Researcher: The target is a DUF2316 family protein from Aerococcus.

Target sequence: MSLTLAQSGETKQALKTAFTKTGLSKQELAETLETSESYLDQVFQLQGQRLEDAWILKNYLNTYLSDHEQEPVPFQALGGDYHDYWFLDAKLIERGLLK

Starting minibinder: MSEKEFIEMIRRKHEAAAALKDPEEFEEAVREIKDLIFAEAGRRNAKTGTIARMRQLFIDMLEGAGANGKVMSKEEYKREMSAILQ

Predicted structure:
């Protein structure tokens, strides 16, 4: 099963939109997720060193939005329950850090 | 380790994983393979070639799983990875 570049672009765009809506600085986000701004940039581009990083970033951003009375951003590719996906390390996603 | 040596190591791990009968052992073996591929692709900044294609398979699996609830089956994964490694 192969996905189009449009689906990958949609995920990158959704991450950027969610981040912009939070009003957080990149430095604040990187510190919270215990990573560098440089690595955080890689994760926004789906170029992280762990497949789970994109899910971790999405979870934090949407939780932040919900906690601050804003609508979460919809994610097609990072939707559903990651616990049901046999190839994902659910413990890593639950930990919620990019470190 | 050279790129060729890395790919051969992944091939051996893939073949060993594909022979496992216990679903949970298979899943753990594939997660190890995934982790090795992502680390090596990042280290090499691999954009083309076999390592990049293996990385892309997992990204495609992630995007497909979220979009329509279509988690790639273990049998489909085995076929796709074998095709990349042949």
């Amino acid at each position: 099963m192969s996905l189009t570049l449009a689906q990958s672009g949609e995920t990158k765009q959704a991450l950027k939109t969610a981040f912009t809506k939070t009003g957080l600085s990149k430095q604040e986000l990187a510190e919270t997720l215990e990573t560098s701004e440089s690595y955080l940039d890689q994760v926004f581009q789906l170029q992280g060193q762990r497949l789970e990083d994109a899910w971790i970033l999405k979870n934090y951003l949407n939780t932040y939005l919900s906690d601050h009375e804003q609508e979460p951003v919809p994610f097609q590719a990072l939707g559903g329950d990651y616990h049901d996906y046999w190839f994902l390390d659910a413990k890593l996603i639950e930990r919620g850090l990019l470190k | 380790m050279s790129e060729k040596e890395f790919i051969e190591m992944i091939r051996r791990k893939h073949e060993a994983a594909a022979a496992l009968k216990d679903p949970e052992e298979f899943e753990e073996a594939v997660r190890e393979i995934k982790d090795l591929i992502f680390a090596e692709a990042g280290r090499r900044n691999a954009k083309t070639g076999t390592i990049a294609r293996m990385r892309q398979l997992f990204i495609d699996m992630l995007e497909g799983a979220g979009a329509n609830g279509k988690v790639m089956s273990k049998e489909e994964y085995k076929r796709e990875m074998s095709a990349i490694l042949q």

Modeller: All structures and binding outcomes here are computed predictions, not measurements.

Researcher: Is the binder variant F38Y worth synthesizing for tighter binding?

Modeller: No, it probably binds worse than the starting design. Either ring on helix 2 lies against target Q49, R50 and L51, but with tyrosine, binder R55 loses target L46 and Q47, and binder L62 loses target L88. The added hydroxyl may shift how the binder sits.

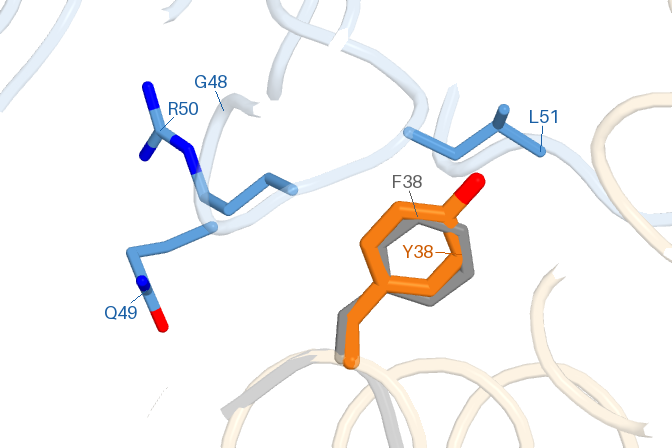
F38Y beside target G48, Q49, R50 and L51, with the old side chain gray, the new one orange and target residues blue. Here and below, any dashes link polar atoms that lie close in one sampled model; the text counts only contacts that most of the models share.

Researcher: What would you expect from S73T?

Modeller: Expect roughly unchanged binding. Serine and threonine both only graze target W86 from this loop position, so the extra methyl seems to have little to do.

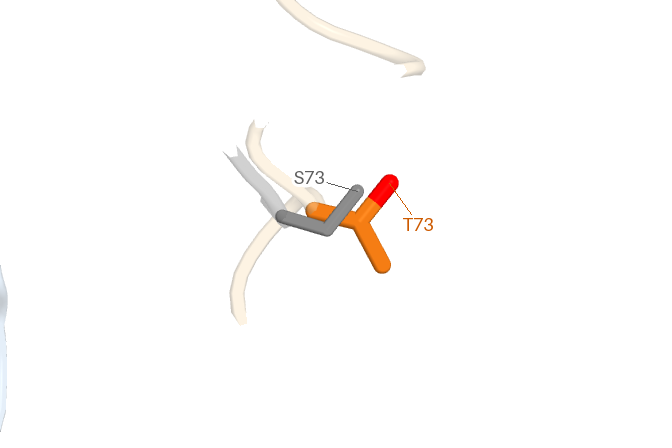
The binder's S73T replacement.

Researcher: A colleague thinks F38S binds more poorly than the running best. Does it?

Modeller: Yes, the prediction agrees. Serine keeps target Q49 but loses R50 and L51. Binder F58 now meets target L51, but apparently cannot make up for the missing ring.

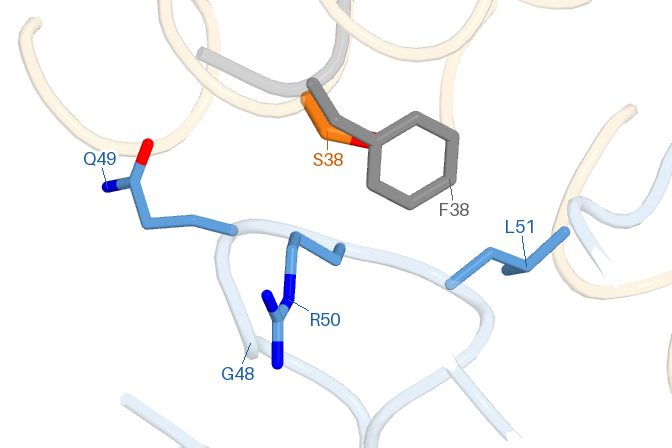
F38S beside target G48, Q49, R50 and L51.

Researcher: True or false: F58Q/L62Y would impair recognition.

Modeller: True, predicted binding is far weaker. Both sit on helix 3. Binder L62 nestles among target L51, W55, L78, F87 and L88, whereas tyrosine loses W55 and L88. Binder residue 58 only brushes target L51 either way. A bulky, hydroxyl-bearing ring may fit this hydrophobic pocket poorly, but neither replacement appears alone, so either could be responsible.

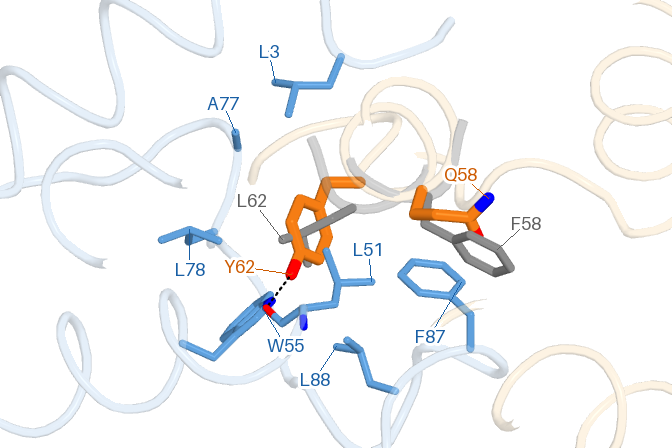
F58Q/L62Y with target L3, L51, W55, A77, L78, F87 and L88.

Researcher: What consequence does R31E have for binding?

Modeller: It is predicted to weaken. On helix 2, binder R31 hydrogen-bonds to the backbone of target W86 and rests against F87. Glutamate loses both contacts and brings a negative charge near target D89, which probably repels it.

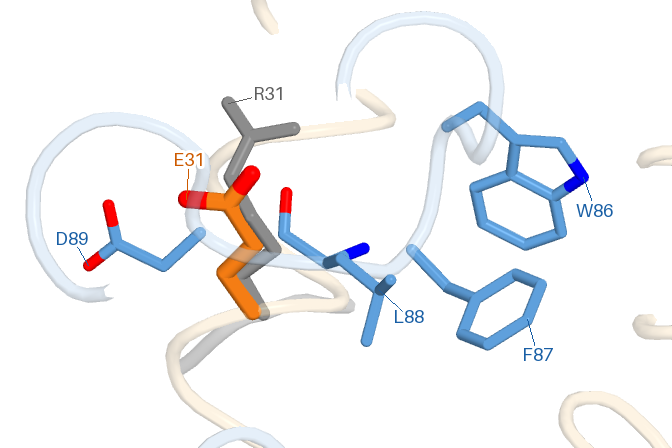
R31E beside target W86, F87, L88 and D89.

Researcher: Is G42F/N68R worth making if I want tighter binding?

Modeller: Yes, predicted binding is far stronger, and this becomes the running best. Binder G42, on helix 2, has no lasting contact, while phenylalanine reaches target Y39, Q42, G48 and Q49. Binder residue 68, on helix 3, has no stable partner before or after. Elsewhere, binder I59 gains target L46, while binder R55 loses target L46 and Q47. The ring's added packing is a plausible explanation, though no variant separates the two replacements.

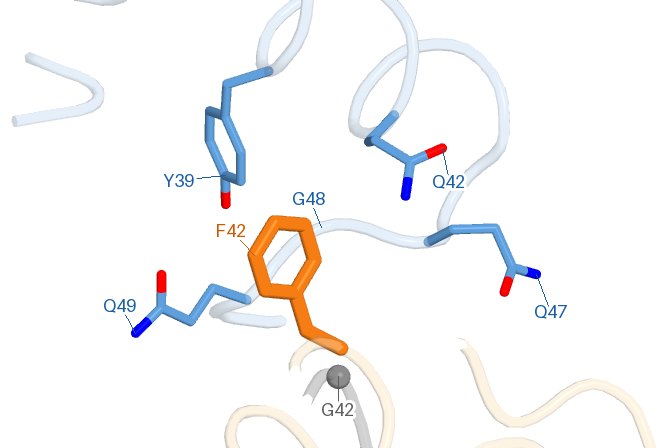
G42F beside target Y39, Q42, Q47, G48 and Q49.

Researcher: What should I expect if E63L is added?

Modeller: Stronger binding, probably, so it joins G42F/N68R in the running best. On helix 3, glutamate hydrogen-bonds to target T11 and the S8 backbone, and touches S8 and A77. Leucine gives up those bonds and lies against target Q7, S8 and A77. Among other shifts, binder A67 gains target Q7 and binder R55 regains the target L46 backbone. This patch may accept a nonpolar side chain more readily than a charge that must shed water.

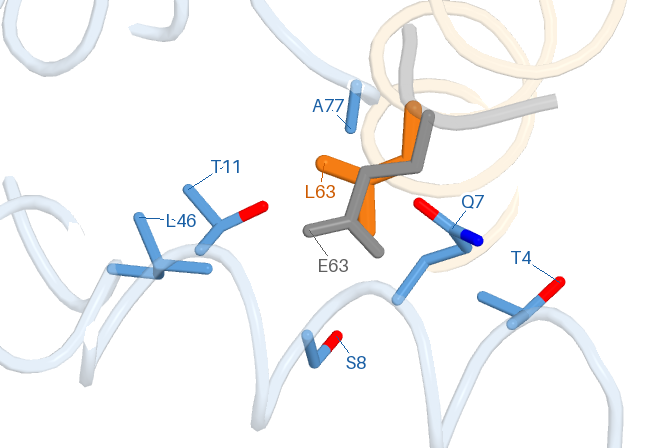
E63L beside target T4, Q7, S8, T11, L46 and A77.

Researcher: Does K74H bind more poorly than the running best, as my colleague suspects?

Modeller: No, predicted binding is comparable, so K74 stays. Lysine and histidine both lean on target W86 from helix 4, and either seems to supply enough surface.

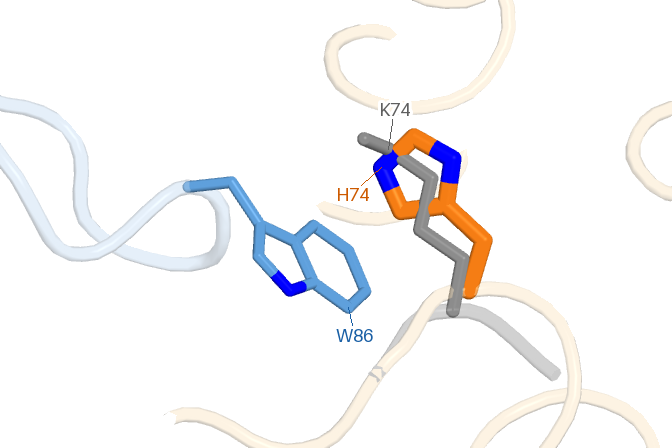
K74H beside target W86.

Researcher: D60S would impair recognition: true or false?

Modeller: False, recognition is predicted to hold steady. Both side chains meet target T4 from helix 3, suggesting that the charge is dispensable. Binder F58 also picks up target L51, without evident benefit.

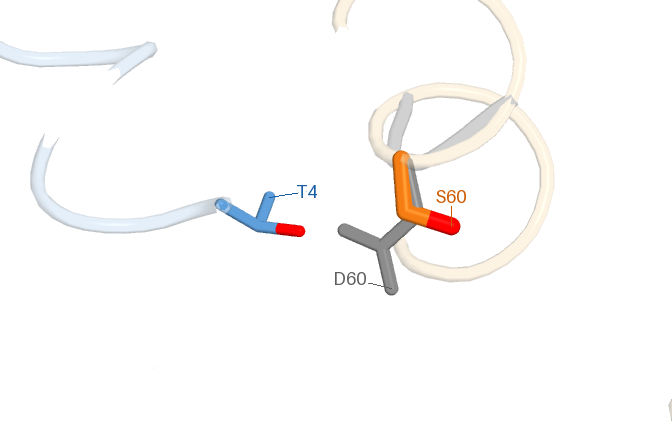
D60S beside target T4.

Researcher: What does R31H do to binding?

Modeller: Essentially nothing, by the prediction. Histidine keeps the hydrogen bond to the target W86 backbone and the packing against F87 and L88, loses D89, and adds a bond to the L88 backbone. Set beside R31E, this suggests that donating a hydrogen bond matters more than having arginine itself. The running best keeps R31.

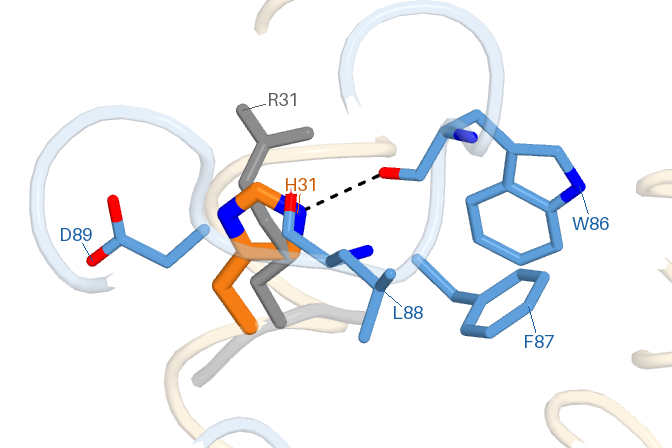
R31H beside target W86, F87, L88 and D89.

Researcher: Would F26L/D60N be worth synthesizing for a tighter binder?

Modeller: Probably not; computed binding looks unchanged. On helix 2, leucine loses the contact that binder F26 makes with target W86, while binder N60 still touches target T4. Several other binder residues surround that tryptophan, which may explain why the loss is tolerated.

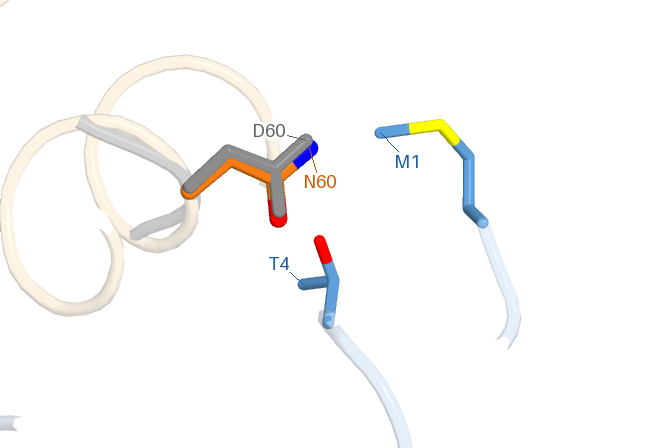
D60N beside target M1 and T4.

Researcher: What would you expect with L62M?

Modeller: Expect about the same binding. Methionine retains target L51, W55, L78 and F87, losing L88. A flexible hydrophobic chain seems to fill this pocket adequately, but gives no reason to replace leucine.

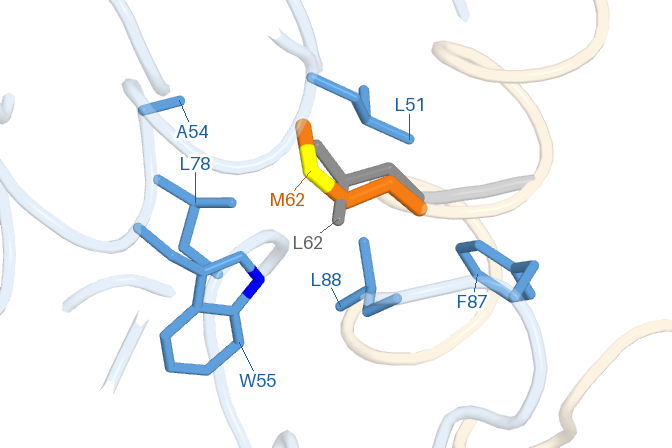
L62M among target L51, A54, W55, L78, F87 and L88.

Researcher: My colleague thinks K47E binds more poorly than the running best. Do you agree?

Modeller: No, modelled binding is comparable. This binder loop lysine only skims target Q47, and glutamate makes no persistent contact. The position is probably too peripheral for charge reversal to matter.

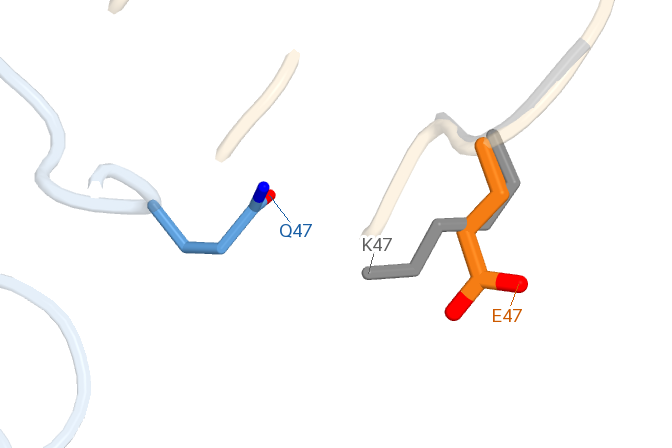
K47E beside target Q47.

Researcher: True or false: F26I/F42W would impair recognition.

Modeller: False, it is expected to stay steady. Isoleucine, like leucine before it, loses target W86. Tryptophan covers target Y39, Q42 and Q49, just as binder F42 does in the running best, so the larger ring finds no new partner. Neither replacement is kept.

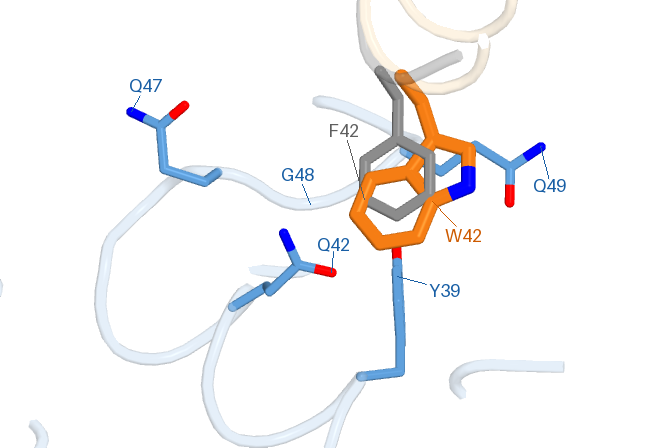
F42W beside target Y39, Q42, Q47, G48 and Q49.

Researcher: What consequence does I59V have?

Modeller: Predicted binding is about the same. On helix 3, isoleucine lightly touches target L46 and L51, and valine only L51. Hydrogen bonds appear from binder R55 to the target G48 backbone and from binder D60 to target T4. The contacts do not explain why these bring no gain.

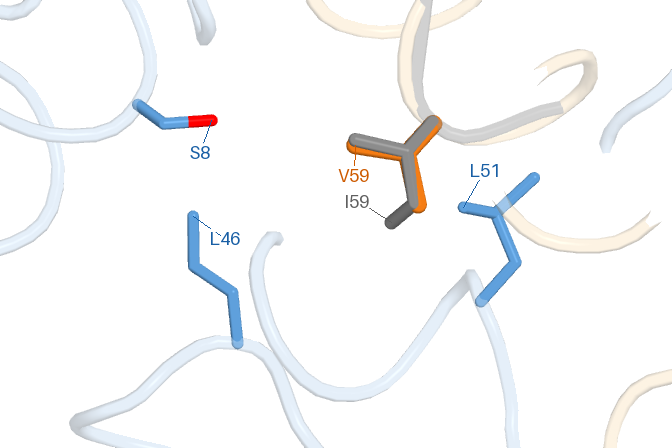
I59V beside target S8, L46 and L51.

Researcher: Is L63V worth synthesizing for tighter binding?

Modeller: No, it probably binds worse. Valine keeps target Q7 and A77 but loses S8, and binder R55 trades its bond to the target L46 backbone for one to Q47. Being nonpolar is apparently not enough here: leucine reaches farther and generally suits a helix better.

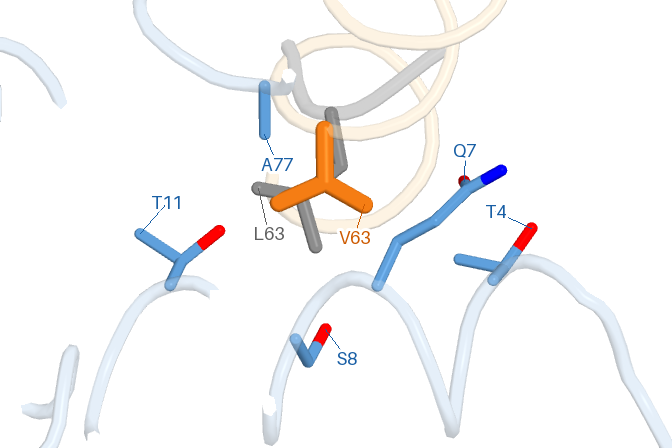
L63V beside target T4, Q7, S8, T11 and A77.

Researcher: Which variant ranks highest overall?

Modeller: G42F/E63L/N68R, which has a confidently modelled interface and is predicted to bind far better than the start.

Its sequence: MSEKEFIEMIRRKHEAAAALKDPEEFEEAVREIKDLIFAEAFRRNAKTGTIARMRQLFIDMLLGAGARGKVMSKEEYKREMSAILQ

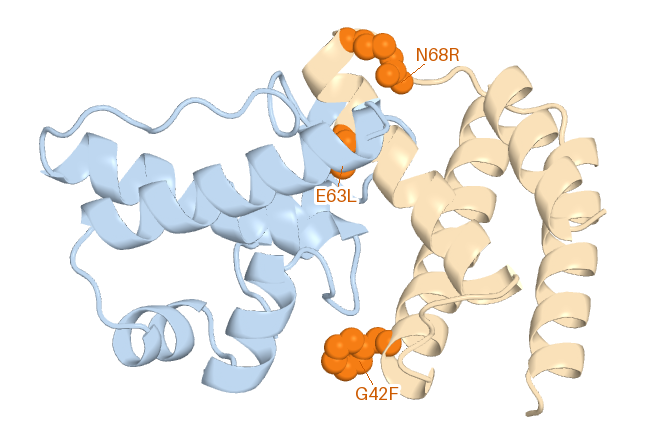
The final complex, with the target pale blue, the binder pale orange and side chains that differ from the start as orange spheres.

Researcher: What does this target want from a binder?

Modeller: The predictions favor well-fitted hydrophobic side chains on helices 2 and 3. That means leucine or methionine at binder position 62, in the pocket around target L51, W55, L78 and F87, and leucine at binder position 63, against target Q7, S8 and A77. They favor phenylalanine at binder position 38, across target Q49, R50 and L51. The leading variants also place phenylalanine or tryptophan at binder position 42, beside target Y39, Q42 and Q49, though always together with binder R68.

For polar contacts, they favor a hydrogen-bond donor, arginine or histidine, at binder position 31, facing the target W86 backbone. Binder E27, V30, M61 and Y77 surround that tryptophan, and binder K34 forms a salt bridge with target E52, but no variant probes these. Binder positions 26, 47, 59, 60, 73 and 74 tolerate the replacements tried.

The predictions argue against placing, on the binder, glutamate at 31, serine or tyrosine at 38, glutamate or valine at 63, or the F58Q/L62Y pair.